Mutations in a minibinder against bacterial ribonuclease H

Target, bacterial ribonuclease H: MNEWTLYIDGSVDTKSKTGFGAYLLIDASAPTADYQNGIEVKQFDFTSSTKLELQNLLWALSQIRASGCSLTVYTDSQNLVQLPARRSALEENKFKSKKGSLLRNHELYREFFKGMDRFDCQLVMVKGHKRNSEKDTNDKIFTFVDRAARKALRAHQSERI

Starting binder, 79 residues: MPPPPESLAERVAREQKARLLAGARRHAGDPELARRYLDAADRVDEILEFLEVGPDSPEESRQFAARFRSIVDELEAGQ

The target site included a polar stretch from T47 to K51, a helical surface bearing Q78, N79, Q82, R86, L90 and Y109, and loops carrying the basic residues K15, K98 and R104. The binder met it mainly through helices 2 and 3 and the loop between them. All structures, and every gain, loss or lack of change reported here, are computational estimates rather than measurements. Each trial was compared with the template, the best design up to that point. Mutations always refer to the binder.

Trial 1. R43→E and F64→Y together were predicted to boost binding. In helix 3, F64 had rested against target Q78 and Q82. Tyrosine kept the Q78 contact and hydrogen-bonded to the side chain and backbone of target N79. In helix 2, position 43 lost its hydrogen bond to target S49. The added hydroxyl plausibly suited this amide-rich surface, although neither mutation was tested alone. Both were carried into the template.

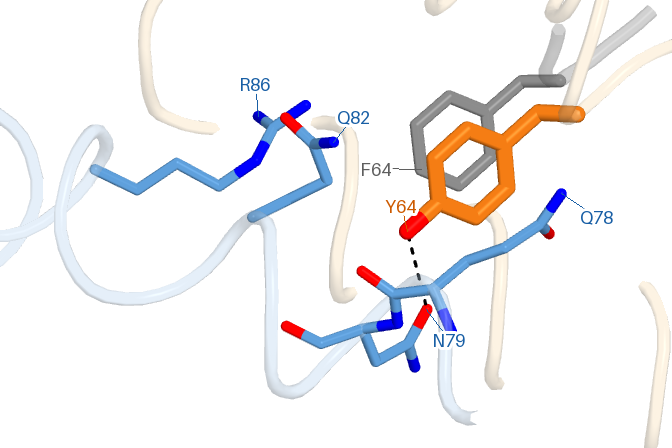
F64→Y beside target Q78, N79, Q82 and R86, with the old side chain gray, the new one orange and target residues blue. In every panel, a dashed line is a polar contact in that particular model; some don't hold up in repeat predictions, and the text doesn't count them.

Trial 2. With E10→L, L51→E and E52→K, the binder was far less likely to bind, by the model. No reliable pose emerged. In the template, binder E10 formed a salt bridge with target K98, E52 hydrogen-bonded to the K98 backbone, and the L51 backbone bonded to target R86. Removing both acids near K98 and adding a lysine may have turned attraction into repulsion.

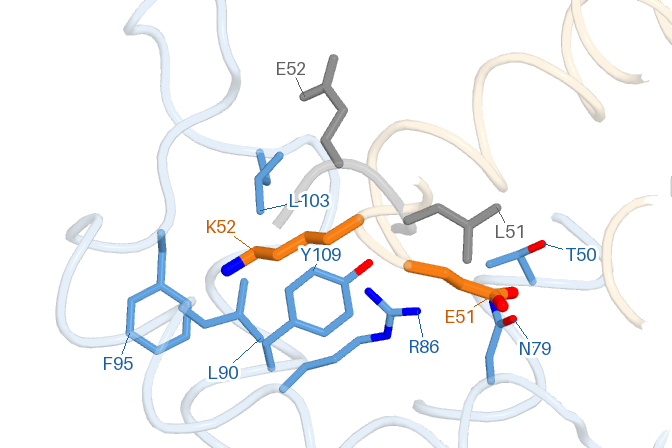
L51→E and E52→K laid onto the template pose, near target R86, L90, F95 and L103.

Trial 3. D39→Y and E46→K, both in helix 2, were predicted to impair binding severely. The model could not place this variant with confidence. Binder D39 had only grazed target T14 and K17, whereas E46 had hydrogen-bonded to target S48 and N105 and lain against R104. Lysine cannot accept those bonds and would bring positive charge toward R104, making it the likelier cause.

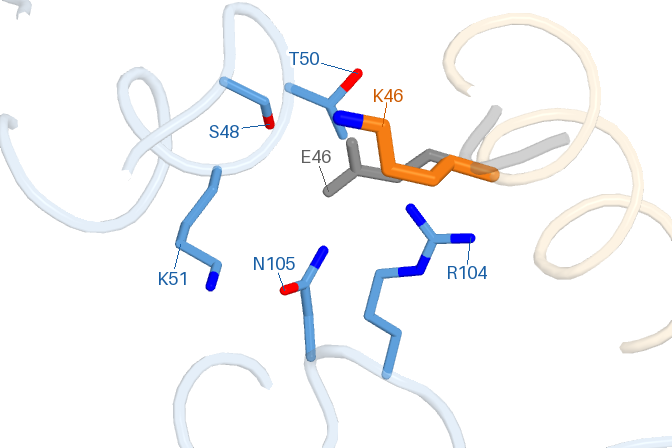
E46→K laid onto the template pose, among target S48, T50, K51, R104 and N105.

Trial 4. The pair E46→R and E49→F was predicted to diminish binding sharply. The pose was again uncertain. Besides the hydrogen bonds of binder E46, the pair removed the E49 carboxylate, which had bonded to the backbone of target R104. Helix 2 thus lost two acids facing a basic loop, a probable reason for the drop.

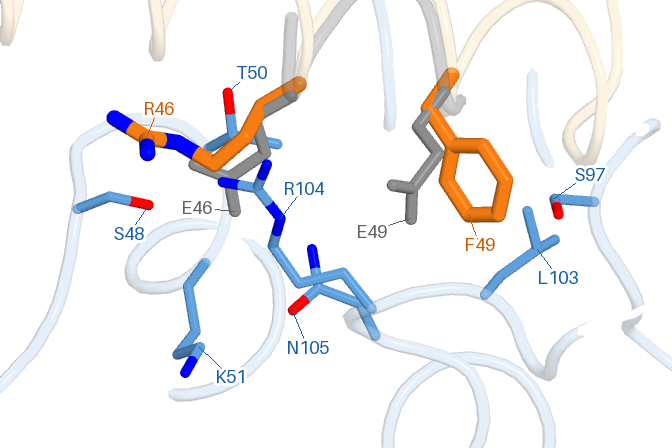
E46→R and E49→F laid onto the template pose, near target S48, L103, R104 and N105.

Trial 5. E60→V, in helix 3, was predicted to improve binding. The glutamate had lain against target Q82 and formed a salt bridge with R86, while valine made only marginal contact with either. The contacts did not explain the gain, but the salt bridge was evidently dispensable. V60 joined the template.

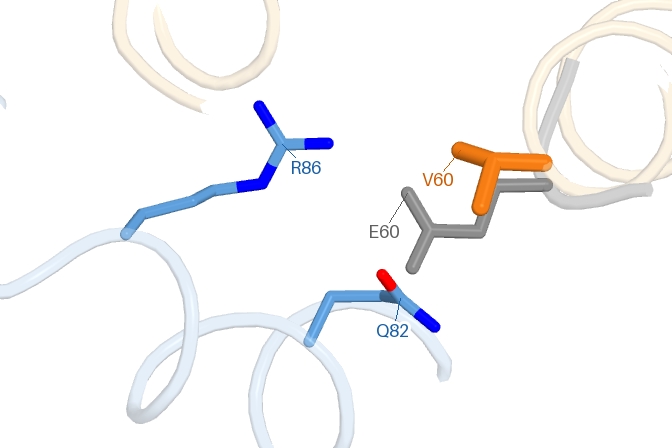
E60→V beside target Q82 and R86.

Trial 6. Q63→R left predicted binding essentially unchanged. The glutamine in helix 3 had only brushed target Q78 and Q82. The variant gained a hydrogen bond to Q78 through the backbone at this position, without evident benefit, and the template kept Q63.

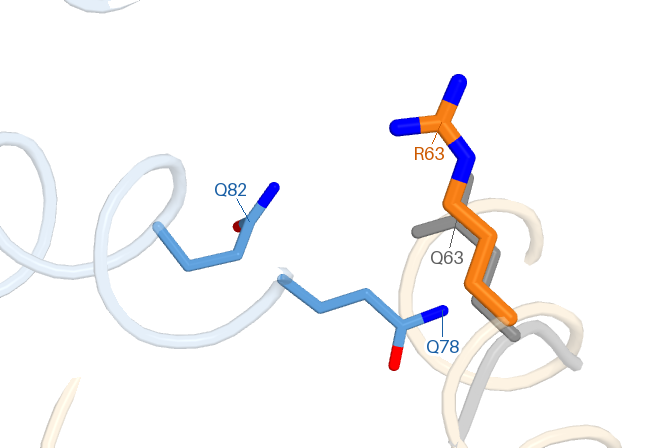
Q63→R beside target Q78 and Q82.

Trial 7. Y64→I made the design much less likely to bind, by the model. The tyrosine had lain across target Q78 and Q82, hydrogen-bonding to N79 and the nearby backbone. Isoleucine scarcely reached Q78, and a new contact from binder Q63 to that residue did not compensate. The position appeared to need the reach of a ring, probably helped by a polar tip.

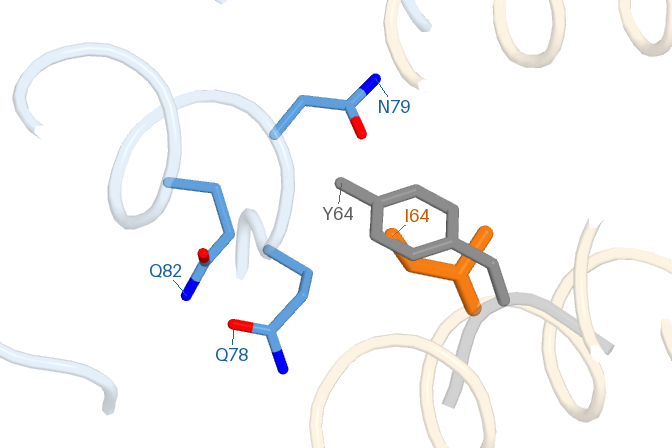
Y64→I beside target Q78, N79 and Q82.

Trial 8. Combining D39→W, G54→T and Q63→R was predicted to diminish binding greatly. Tryptophan traded a salt bridge with target K17 for contact with T14 and K17, while binder T54 and R63 hardly engaged the target. Binder L51 lost its backbone bond to target R86, P55 left target A85, and binder R36 came close to the like charge of target K15. These scattered changes suggested a shifted fit that could not be assigned to one mutation.

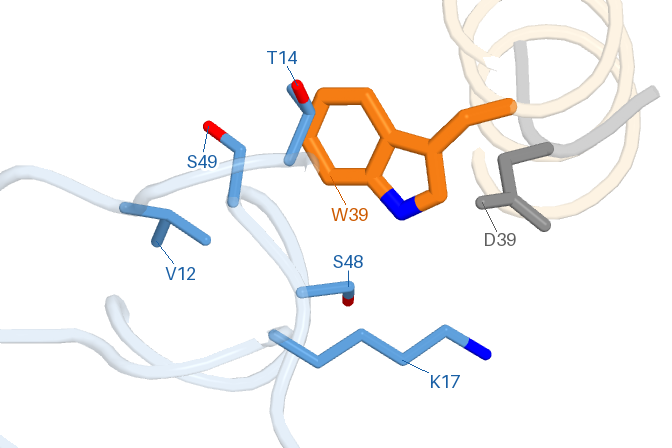
D39→W near target V12, T14, K17, S48 and S49.

Trial 9. For D39→E, F50→E and V53→I, all in helix 2, the model predicted a large loss of binding. Binder F50 had occupied a partly hydrophobic patch formed by target N79, Q82, L83, R86 and Y109. Glutamate hydrogen-bonded to target T50 instead but sat near the like charge of target E53. Binder E39 lost the salt bridge to target K17, and I53 reached target L90, L103 and Y109. The charge at position 50 was a plausible liability, though it was not isolated.

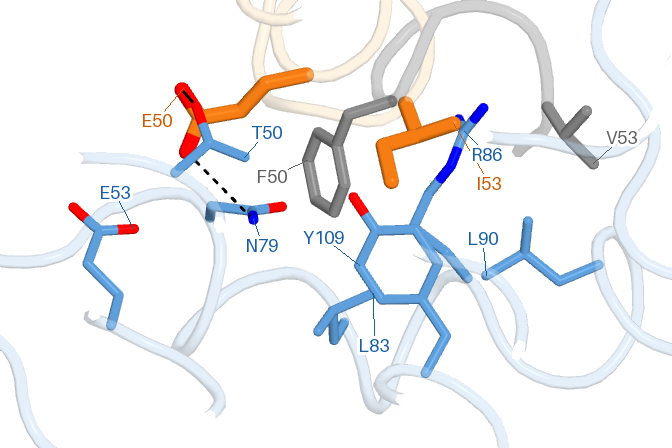
F50→E and V53→I among target T50, E53, N79, L83, R86, L90 and Y109.

Trial 10. G54→N, in the loop after helix 2, was predicted to impair binding strongly. Glycine had made little contact, whereas N54 touched target A89 and bonded to R86 through its backbone. Binder D56 also gained a salt bridge with R86. However, binder V53 and P55 lost their backbone bonds to R86, and P55 left target A85. The loop seemed to have rearranged at a net cost.

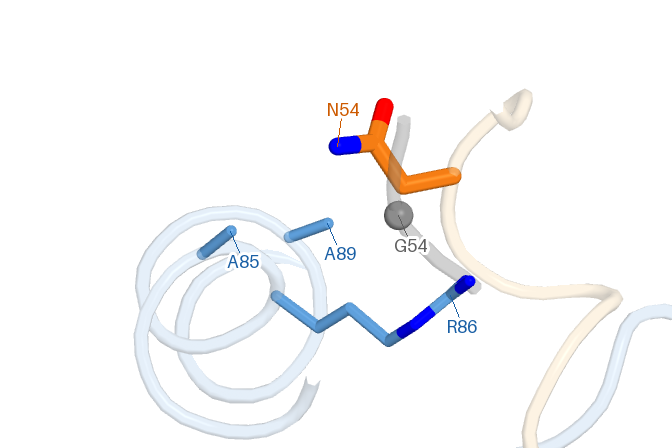
G54→N beside target A85, R86 and A89.

Trial 11. F50→L had no appreciable effect on predicted binding. Leucine retained contact with target N79, L83, R86 and Y109 and exchanged Q82 for L90. Elsewhere, some polar contacts formed and others broke. The patch apparently accepted an aliphatic side chain as readily as an aromatic one. The template kept F50.

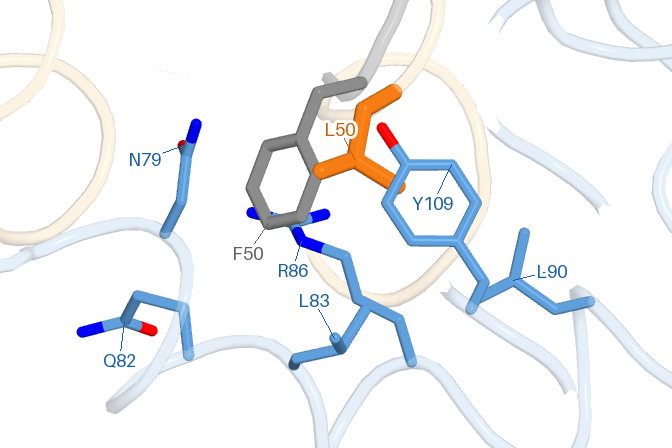
F50→L among target N79, Q82, L83, R86, L90 and Y109.

Trial 12. A variant carrying D39→W and G54→T was less likely to bind, by the model. W39 again replaced the salt bridge to target K17 with contact to T14 and K17. T54 hydrogen-bonded to target R86, while binder V53 and P55 lost their backbone bonds to it, as in trial 10. The decline was milder than in trial 8, so Q63→R, neutral alone, appeared costly in that combination.

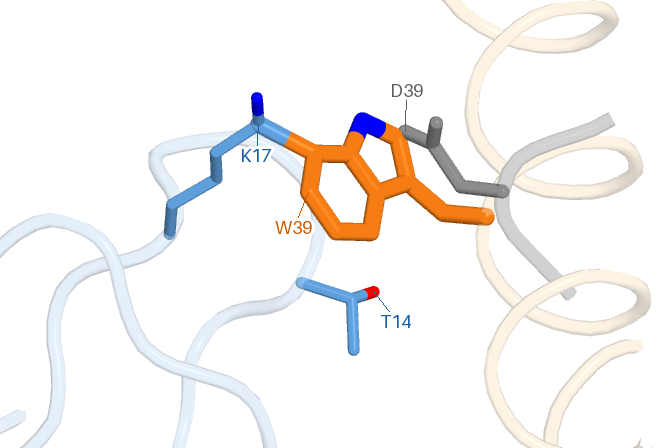
D39→W beside target T14 and K17.

Trial 13. Y64→F with R67→Y, both in helix 3, was predicted to diminish binding. Phenylalanine lay against target Q78, N79 and Q82 but lacked the hydrogen bonds of Y64. Position 67 made only faint contact before and after. Farther away, binder E46 and E49 lost bonds to target S48 and R104. The result was consistent with a useful hydroxyl at position 64, although Y67 may have contributed.

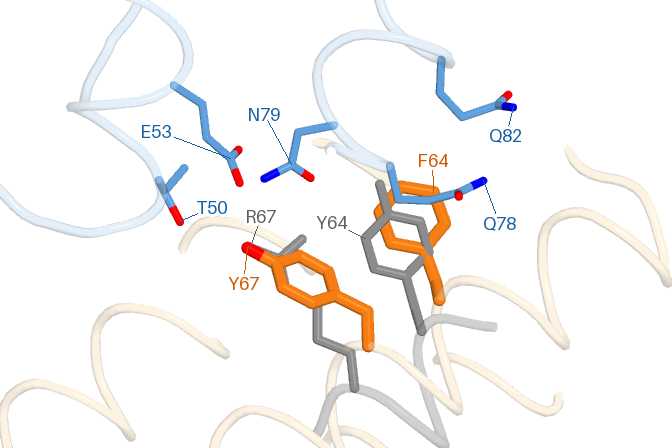
Y64→F and R67→Y near target T50, E53, Q78, N79 and Q82.

Trial 14. After F50→I, the design was about as likely to bind as the template, by the model. Isoleucine gave up target N79 and Q82 but kept L83, R86 and Y109 and added L90. As with leucine, a smaller hydrophobic residue seemed sufficient. The mutation was not carried forward.

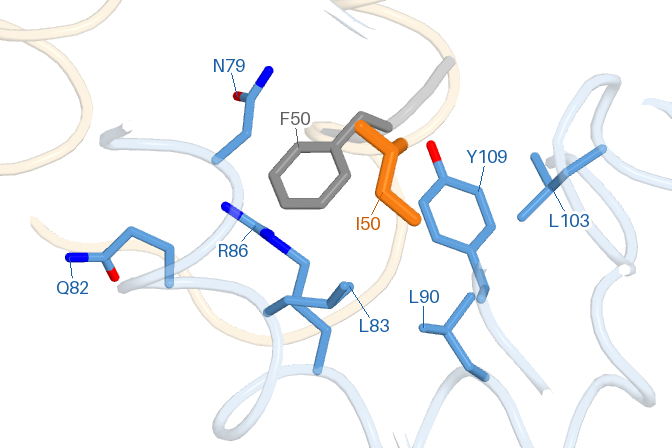
F50→I among target N79, Q82, L83, R86, L90, L103 and Y109.

Trial 15. P55→L, V60→A and R67→E were together predicted to impair binding heavily. In the loop, binder P55 had nestled against target A85 and R86, with a backbone bond to R86, whereas leucine kept only a slight contact. Positions 60 and 67 were marginal before and after. Loss of the rigid proline may have loosened the loop, but the three effects were not separated.

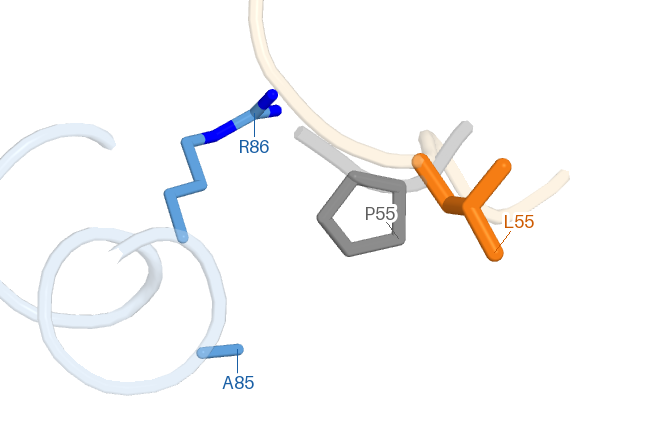
P55→L beside target A85 and R86.

Trial 16. E46→R alone was predicted to impair binding. The glutamate had hydrogen-bonded to target S48 and N105 and formed a salt bridge with R104. Arginine still touched S48 and R104, but it lost those bonds and placed positive charge beside R104. This supported the inference from trials 3 and 4 that the position favored an acid.

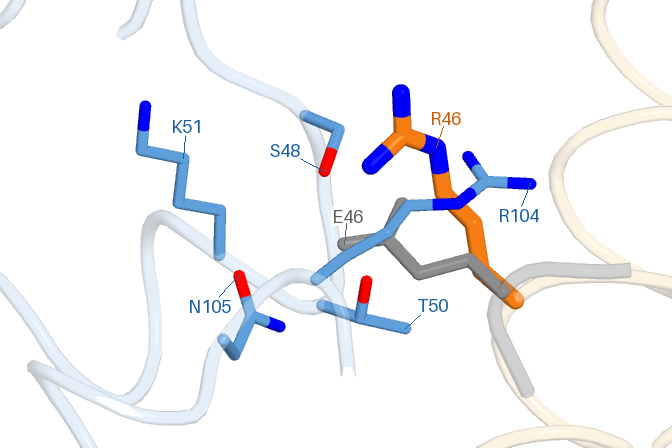
E46→R among target S48, T50, K51, R104 and N105.

Trial 17. D39→W, F50→V and G54→T in combination were predicted to boost binding. W39 gave up the salt bridge and spread across target V12, T14, K17 and S48. V50 retained only target Y109, while T54 hydrogen-bonded to target R86 and settled against R86, A89 and L90. Binder D45 gained a salt bridge with target R104, although L51 and V53 lost their backbone bonds to R86. Only F50→V distinguished this variant from trial 12, so valine reversed the outcome in this background, perhaps by leaving room for the helix and loop to reseat. All three mutations entered the template.

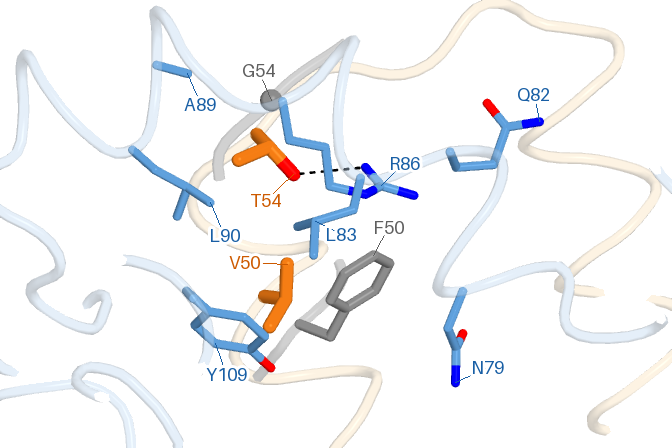
F50→V and G54→T among target N79, Q82, L83, R86, A89, L90 and Y109.

Trial 18. P3→R, D56→Q and Q63→R were predicted to leave binding about the same. Position 3 had no stable target contact with either residue. Position 56 lost its salt bridge with target R86, and position 63 its hydrogen bond to target Q78. New contacts from binder V50 and Y64 to R86 may have offset these losses. The template was retained.

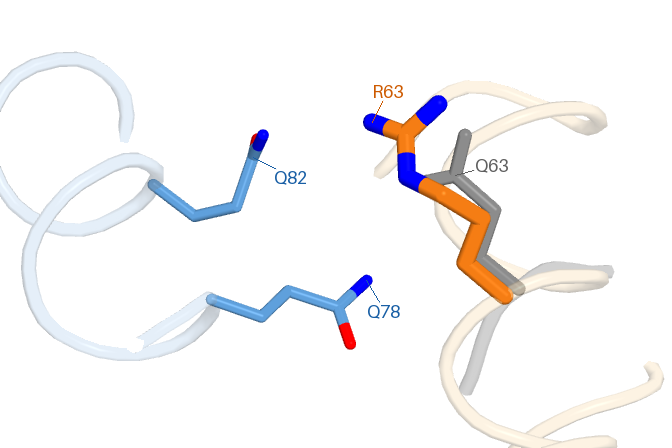
Q63→R beside target Q78 and Q82.

Trial 19. With R67→Q and L75→V, both in helix 3, predicted binding held steady. Glutamine lost the hydrogen bond that binder R67 had made to target N79, and position 75 had no lasting target contact. That bond therefore seemed to contribute little, and neither mutation was kept.

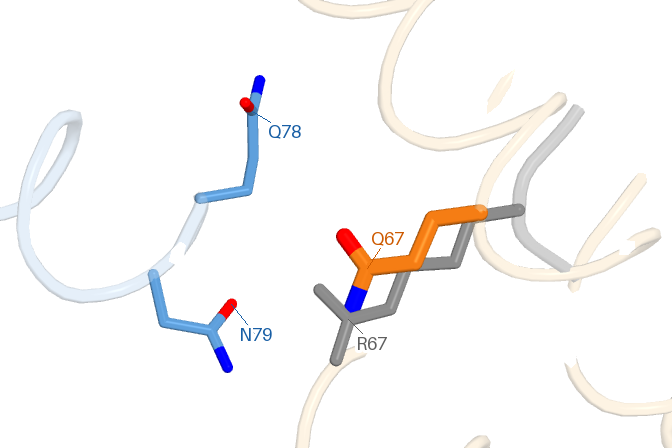
R67→Q beside target Q78 and N79.

The best design came from trial 17 and carried D39→W, R43→E, F50→V, G54→T, E60→V and F64→Y. Its interface was modelled with confidence, and it was predicted to bind far better than the starting binder.

Final binder: MPPPPESLAERVAREQKARLLAGARRHAGDPELARRYLWAADEVDEILEVLEVTPDSPEVSRQYAARFRSIVDELEAGQ

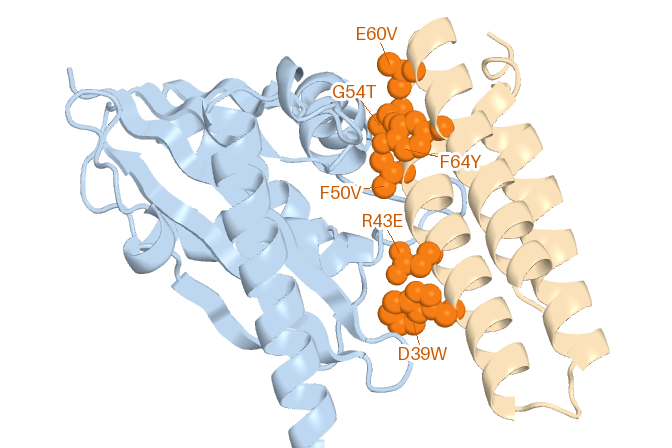
The final complex, with the target pale blue, the binder pale orange and side chains that differ from the start shown as orange spheres.

Overall, the predictions favored an acidic face on binder helix 2 opposite target R104. Binder E46, which also bonded to target S48 and N105, had the clearest support, and D42, D45 and E49 formed salt bridges with R104. Binder position 64 favored tyrosine, with its ring against target Q78 and its hydroxyl able to bond to N79. Position 50 suited a hydrophobic residue facing target Y109. Binder W39, over target V12, T14 and K17, and T54, against target R86, A89 and L90, were favored only together with the small V50. Valine was preferred to glutamate at position 60, while positions 63 and 67 tolerated some change.

The predictions argued against a positive charge at binder position 46, isoleucine at 64, and asparagine or threonine at 54 while F50 remained. Less certainly, because these mutations came in groups, they also disfavored an acid at position 50, replacement of P55, and removal of the acids facing target K98.